# Mutating a minibinder against a DUF4157 domain-containing protein

The target, a DUF4157 domain-containing protein from a Bacteroidales bacterium: MPCGKKRIYFEGVRVFVWNFGMFKKGAAMAVPRIGIFVGKNGISDQDLLKHEFGHILQYKKWGARKFWFKIAFVSVKSFRKEKKSASFRHYNTWTEWSANRLAYNYFNKPNDWNFRDYPILPKSFGKMSVPKFEKCPLLFVKKWIDC

The starting 94-residue minibinder: QSSSESSDDDEEELLMAIATGKSAKEMYRALQRVLKSSSEEDRAMILKHFLDVIHEDVSDETKKELFYLIKKEIARVFGAAGSSRRRSRRRRRR

Structure prediction before any mutation:
């Protein structure tokens, strides 16, 4: 039995500090029923922890079968593709912005949510129709959030 | 993610093996791939982290088999260090 290291929790989910390999480089991984795995610098990264908690919410919402067969494999493939392609962004994959969206709603739509780094919707919306006398960034944000 | 190599995928594979309830042999092979691709300095820490996870989240039967496989590997390494070697694996990939 390992001697006691203080356990860290985020929203009741155990956080494991694995400060080696990809986690030392800033990667994280949520494993429902076990916990969230981050490197040392990820312990204090609330945006990252909320994102990974979004994957826990996916597990709770859709169940183990959908999570492992439809979400987890897509997310892993997306992460590996980002490693290989400078133009590909992992968080544009539906499983990743879906996790962000669930977390955003769970935390009561925080005013300080970083939508650029943690999008809650697909990147492409097509052209928006804007009233002829108004060009407002809030109109784009409103449609972006309401989707 | 900066600095990606195929060996970085091994950590994902290890966690996936644990999460989906793979056999002790499958978990052990995934662990070996992580250890092989890791520096000598990181090995003890990786083993400690792995044991921490399986202690609480893997069945007693699977844990016993994992411990047996790990002990067998430790015994093999110590035996090889004390005698002439046929299959020495001293390099770690990074």
């Amino acid at each position: 039995m390992p001697c006691g290291k203080k356990r860290i929790y985020f929203e009741g989910v155990r956080v494991f500090v694995w400060n080696f390999g990809m986690f030392k480089k800033g990667a994280a991984m949520a494993v429902p029923r076990i916990g969230i795995f981050v490197g040392k610098n990820g312990i204090s990264d609330q945006d990252l922890l909320k994102h990974e908690f979004g994957h826990i919410l996916q597990y709770k919402k859709w169940g183990a079968r959908k999570f492992w067969f439809k979400i987890a494999f897509v997310s892993v493939k997306s992460f590996r593709k980002e490693k290989k392609s400078a133009s590909f962004r992992h968080y544009n994959t539906w499983t990743e912005w879906s996790a962000n969206r669930l977390a955003y709603n769970y935390f009561n739509k925080p005013n300080d949510w970083n939508f650029r780094d943690y999008p809650i919707l697909p990147k492409s919306f097509g052209k928006m129709s804007v009233p002829k006398f108004e060009k407002c960034p809030l109109l784009f944000v409103k449609k972006w959030i309401d989707c | 993610q900066s600095s990606s190599e195929s060996s970085d995928d091994d950590e994902e594979e290890l966690l996936m093996a644990i999460a989906t309830g793979k056999s002790a042999k499958e978990m052990y092979r995934a662990l070996q791939r992580v250890l092989k691709s890791s520096s000598e300095e990181d090995r003890a820490m990786i083993l400690k982290h792995f044991l921490d996870v399986i202690h609480e989240d893997v069945s007693d039967e699977t844990k016993k088999e994992l411990f047996y496989l790990i002990k067998k590997e430790i015994a093999r390494v110590f035996g090889a260090a004390g005698s002439s070697r046929r299959r020495s694996r001293r390099r770690r990939r990074r």

The target site includes strand residues F16, W18, M29, V31, I34 and F37, loop residue F20, and helical residues M22, F23, W68 and V76. Basic side chains such as K5, R7, R14, R80 and K83 accompany this nonpolar surface.

All structures and mutation effects here come from prediction, not measurement. Each candidate is made from, and compared with, the reference: the best design so far, initially the starting sequence.

## The binder's first and third helices

Should the binder carry D52R, in helix 3, its predicted affinity falls. Neither version has a reliable placement on the target, so contacts offer no explanation, though added positive charge may suit this basic site poorly.

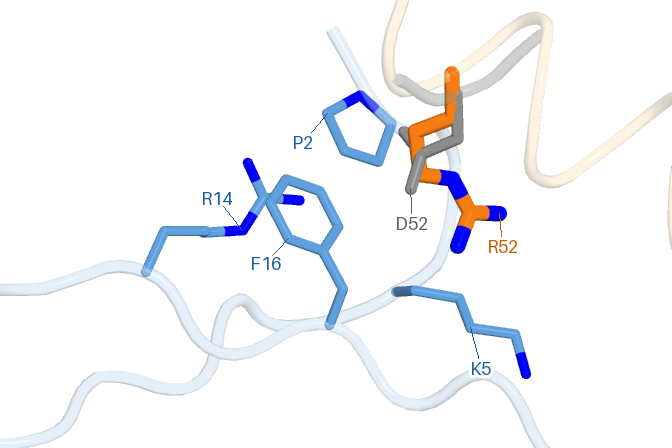
D52R near target P2, K5, R14 and F16, with the old side chain gray, the new one orange and target residues blue. Throughout, dashed lines are the polar contacts of just the one model drawn; some don't hold up in repeat predictions, and the text doesn't count them.

One would expect the S4N variant to bind about as tightly as the reference. This exchanges small polar residues early in helix 1, and the binding mode stays uncertain.

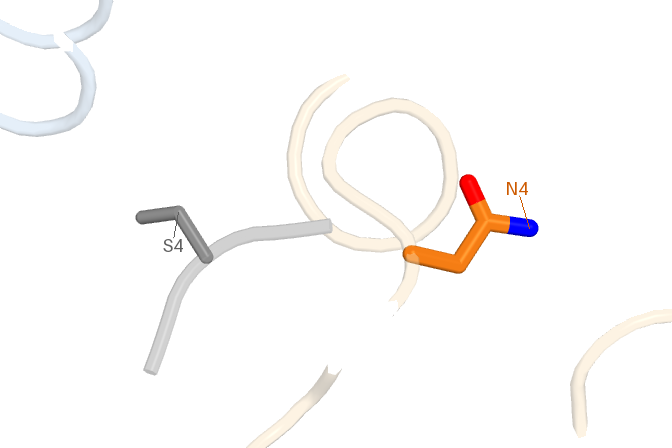
S4N, with the old binder overlaid on the new pose and no target residue near enough to draw.

L15R is likely detrimental to binding. It puts a charge in place of a hydrophobic helix 1 side chain, but neither complex is defined well enough to show what is lost.

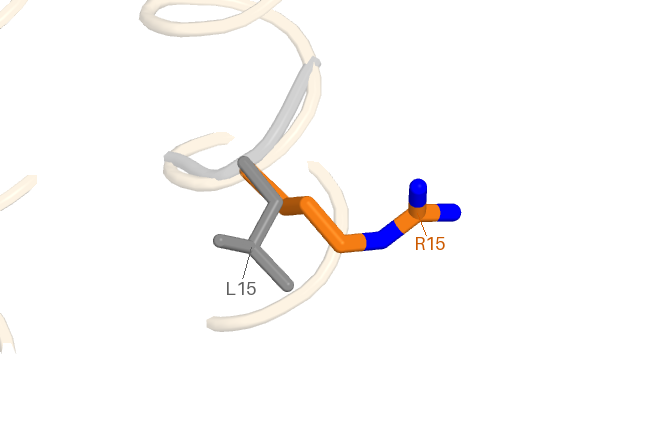
L15R, with the old binder overlaid on the new pose and no target residue within drawing range.

Predicted binding under L15F is impaired. Phenylalanine keeps the position nonpolar, so size or shape may matter too, although the placement remains unresolved.

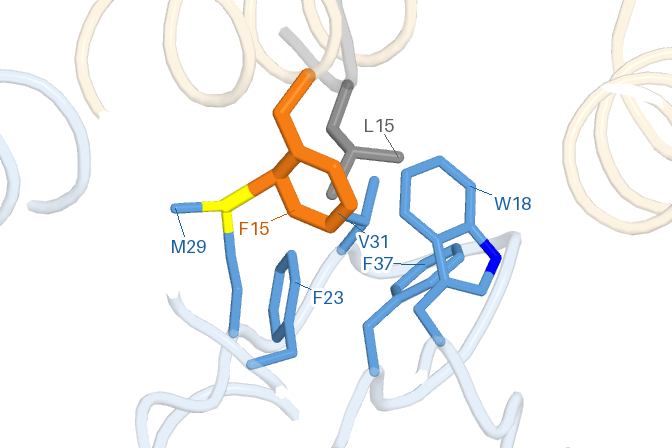
L15F with target W18, F23, M29, V31 and F37.

With F50L, binding would probably be little changed. Trimming this helix 3 ring to a leucine leaves no dependable contacts to interpret.

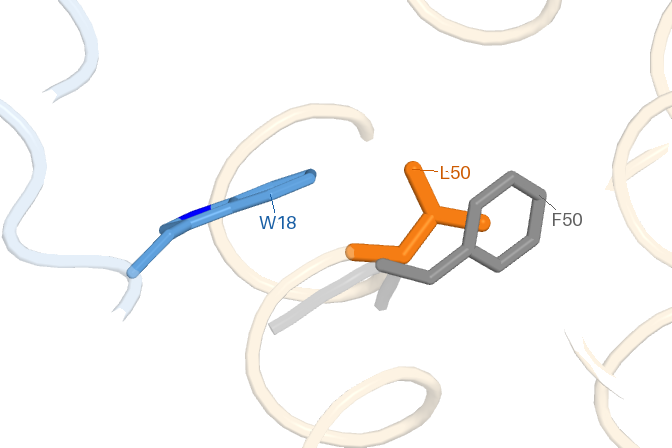
F50L with target W18.

The calculations indicate that S4T is roughly neutral toward complex formation. Like asparagine, threonine here fails to settle the binder on the target.

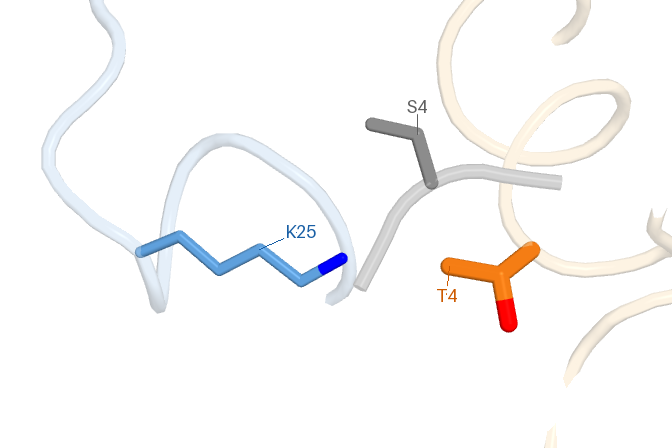
S4T with target K25, the old binder overlaid on the new pose.

Should the binder carry A19H, its computed affinity drops. A bulky polar ring replaces a methyl group in helix 1; crowding is possible, but the uncertain pose cannot confirm it.

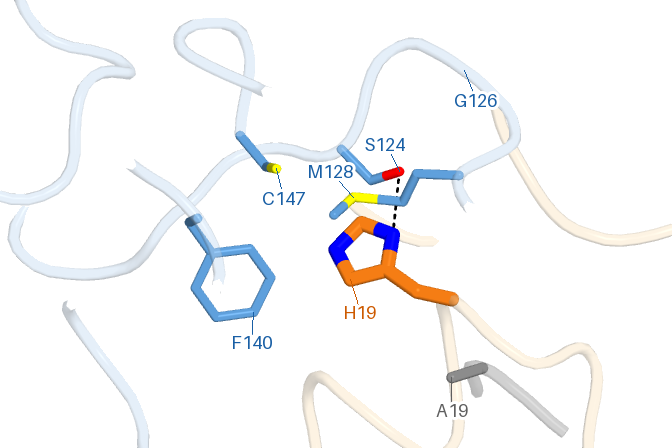
A19H with target S124, G126, M128, F140 and C147, the old binder overlaid on the new pose.

## Binder positions 57 and 12

One would expect the D57T variant to bind more tightly than the reference. The binder now takes a defined position, with T57 of helix 3 resting against target I34. A compact, uncharged side chain with a methyl group plausibly suits that nonpolar neighbor better than a carboxylate. D57T enters the reference.

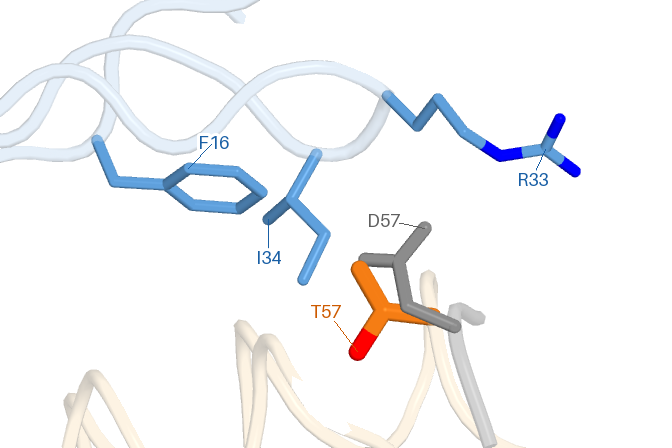
D57T with target F16, R33 and I34.

E12T, in helix 1, is likely neutral for binding. The glutamate lies against target M22, M29 and F79 and forms salt bridges with R80 and K83. Threonine keeps only the M29 contact and adds target V76, so the new packing may just offset the losses. The reference keeps E12.

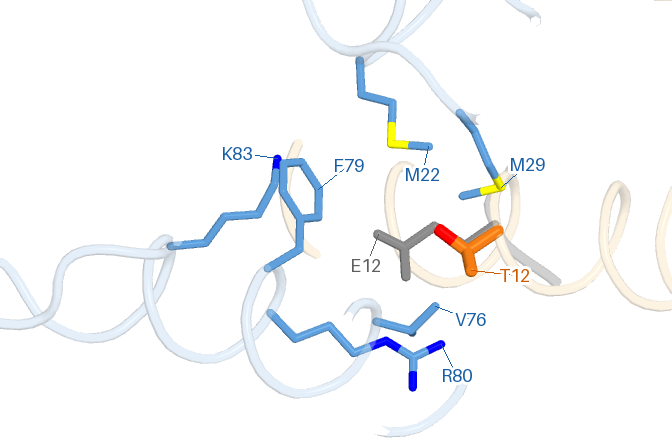
E12T with target M22, M29, V76, F79, R80 and K83.

Modelled binding under T57M is severely impaired. The defined pose disappears, and with it the contact with target I34. Hydrophobicity alone seems insufficient here: methionine may be too long for the space threonine fills.

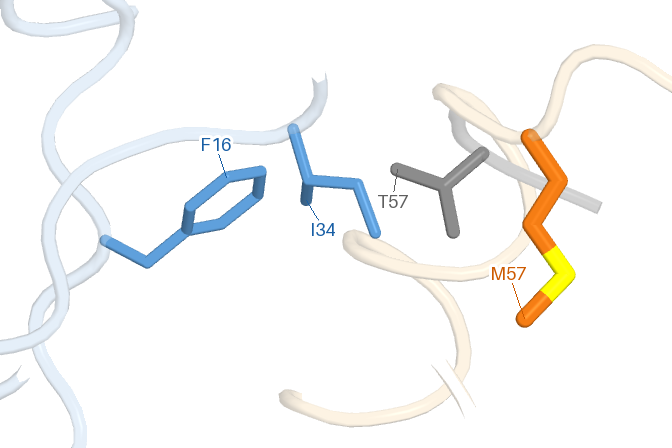
T57M with target F16 and I34.

## Binder position 49 and the early turns of helix 1

With H49S, in helix 3, binding would probably improve. Histidine hydrogen-bonds to the backbone of target V17 and contacts V17, W18 and F20. Serine instead sits against target W18 and makes a backbone hydrogen bond with it. Elsewhere, binder A19 reaches target V31 and binder E12 leaves target F79. The smaller residue may let the helix seat better on the strand. H49S is carried forward.

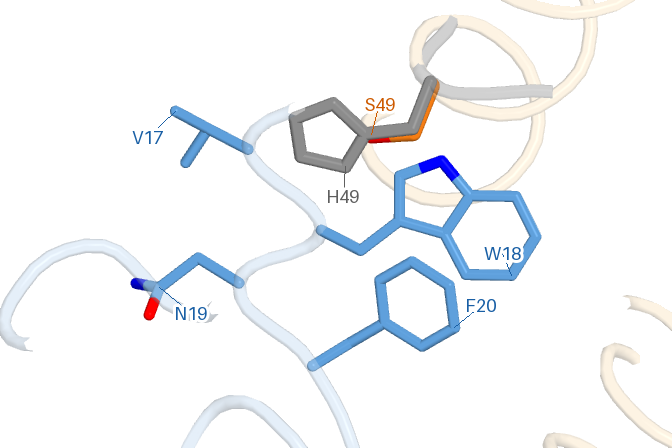
H49S with target V17, W18, N19 and F20.

The calculations indicate that S4E makes little difference to complex formation. Serine only grazes target K25, and glutamate finds no lasting partner. Binder D9 and E12 pick up target R80 and F79, respectively, while binder A19 loses target V31. Position 4 appears peripheral and stays serine.

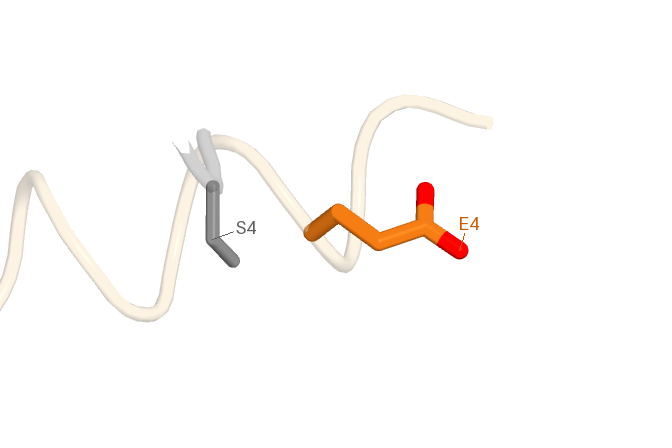
S4E, with the old binder overlaid on the new pose and no target residue close enough to show.

Should the binder carry E12T now, alongside S49, its predicted affinity rises. In this reference, glutamate already touches target M29 and V76, and its salt bridge is to R80 alone. Threonine retains that packing without the bridge, while binder E11 gains target M22 and binder A19 loses target V31. Glutamate may have less to give up than before, which could explain why the same mutation fares differently. E12T is kept.

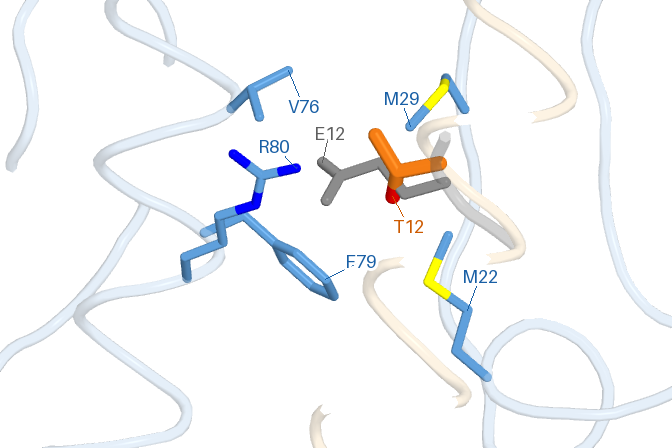
E12T with target M22, M29, V76, F79 and R80.

## Helix 1 along the nonpolar surface

One would expect the A19G variant to bind more tightly. Alanine rests on target W68, whereas glycine only brushes V31, I34 and W68. Its neighbors gain, however: binder L15 meets target V31, binder I18 meets target I34, and binder T20 meets target W68. Removing the methyl probably lets the helix approach more closely, consistent with histidine's earlier penalty. A19G joins the reference.

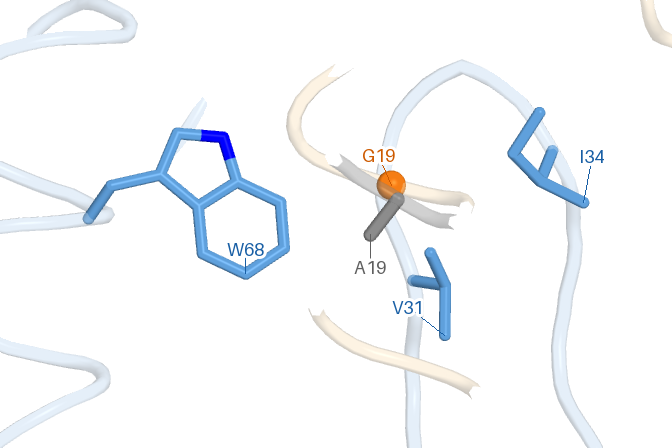
A19G with target V31, I34 and W68.

E11L is likely beneficial for binding. Glutamate lies along target F20, G21 and M22 and hydrogen-bonds to the M22 backbone. Leucine packs against target W18 and F20, aromatic partners well suited to a nonpolar side chain. Binder D8 takes over the hydrogen bond to target M22, and binder S49 gains target F20, so the new packing may cost little. E11L is retained.

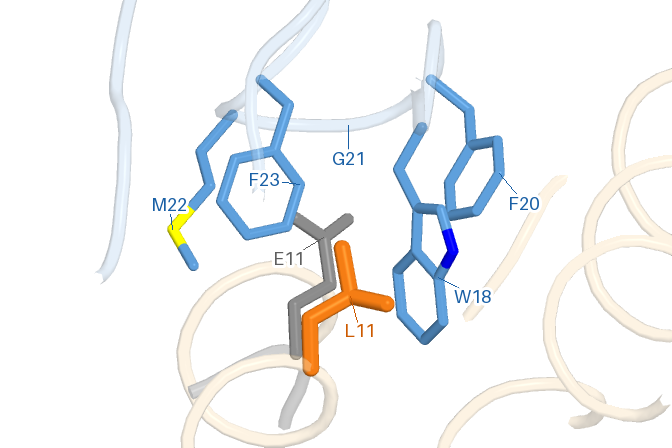
E11L with target W18, F20, G21, M22 and F23.

Computed binding under I18Y is weakened. Isoleucine contacts target I34, but tyrosine holds no consistent contact, and a new one between binder M16 and target V76 apparently does not compensate. The larger, more polar ring may fit this edge poorly.

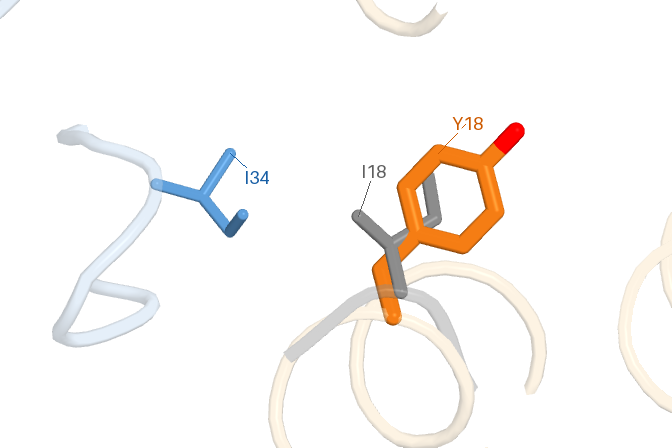
I18Y with target I34.

With T20I, binding would probably stay about the same. Both β-branched side chains lean on target W68, and the extra hydrophobicity brings no apparent benefit. T20 stays.

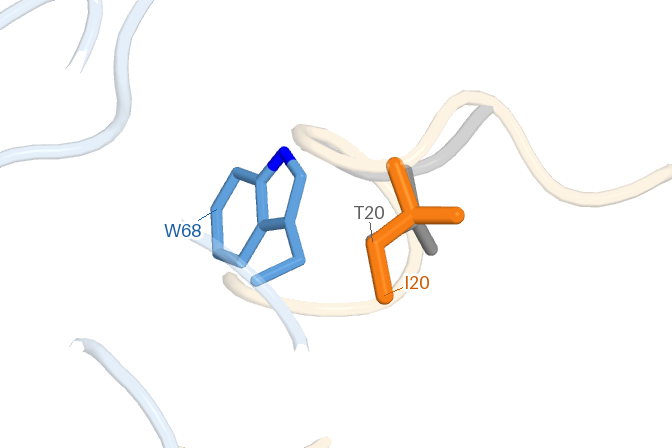
T20I with target W68.

The calculations indicate that L15F, on this reference, strongly disfavors complex formation. Both side chains contact target W18, F23, M29, V31 and F37. Binder L11 gains target M22, while binder E56 loses target F16. These small shifts do not explain so large a penalty; the rigid ring may overfill the pocket and displace the binder, in keeping with its earlier unfavorable result.

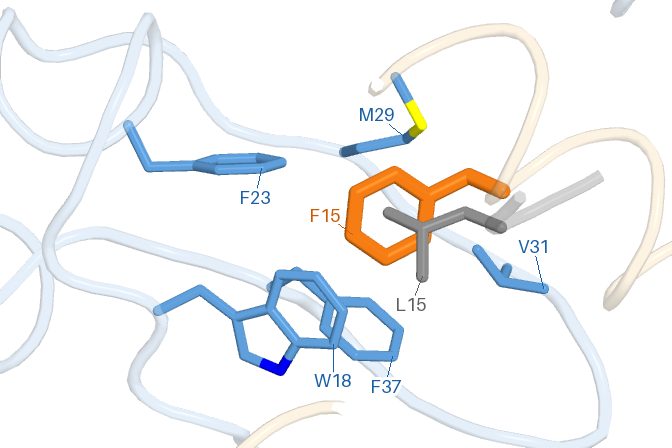
L15F with target W18, F23, M29, V31 and F37.

## The assembled interface

The best design overall is E11L/T12-containing in helix 1 and carries, in full, E11L/E12T/A19G/H49S/D57T. It has a confidently modelled interface and is predicted to bind far better than the start.

Its sequence: QSSSESSDDDLTELLMAIGTGKSAKEMYRALQRVLKSSSEEDRAMILKSFLDVIHETVSDETKKELFYLIKKEIARVFGAAGSSRRRSRRRRRR

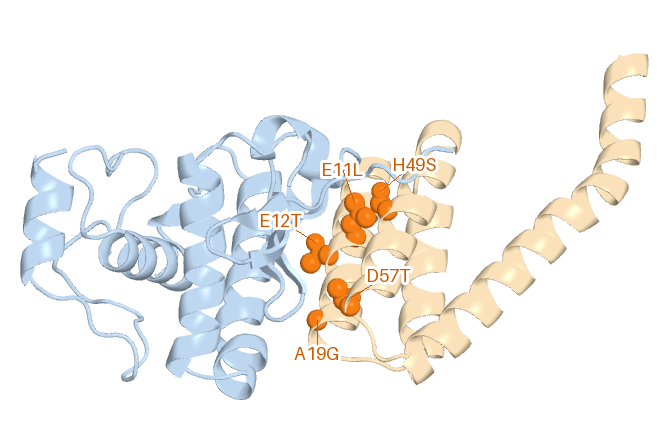
The whole final complex, with the target pale blue, the binder pale orange and side chains that differ from the start as orange spheres.

## What the target wants from a binder

The predictions favor a closely fitted nonpolar core supplied by helices 1 and 3. Binder L15 occupies the pocket of target W18, F23, M29, V31 and F37, where leucine outperforms phenylalanine and arginine. Binder L11 covers target W18 and F20, while binder I18 and T57 meet target I34. Binder L14 and V53 also contact target W18, and binder M45 and I46 contact target F20, though these positions are untested.

Small residues are favored where the helices approach the target: glycine at binder position 19, serine at 49, threonine at 57 and, once S49 is present, threonine at 12. Position 20 accepts threonine or isoleucine against target W68, and position 4 tolerates every substitution tried.

Acidic residues line the modelled rim. Binder D8 pairs with target K83, binder D9 and E13 with target R80, binder D52 with target K5, and binder E56 with target R7 and R14. Only D52 is tested, and reversing its charge is disfavored.

The predictions argue against carboxylates at binder positions 11 and 57, arginine at 15 or 52, rings at 15, 18, 19 or 49, and methionine at 57. They favor nonpolar side chains sized to the available space, with negative charge at the edges.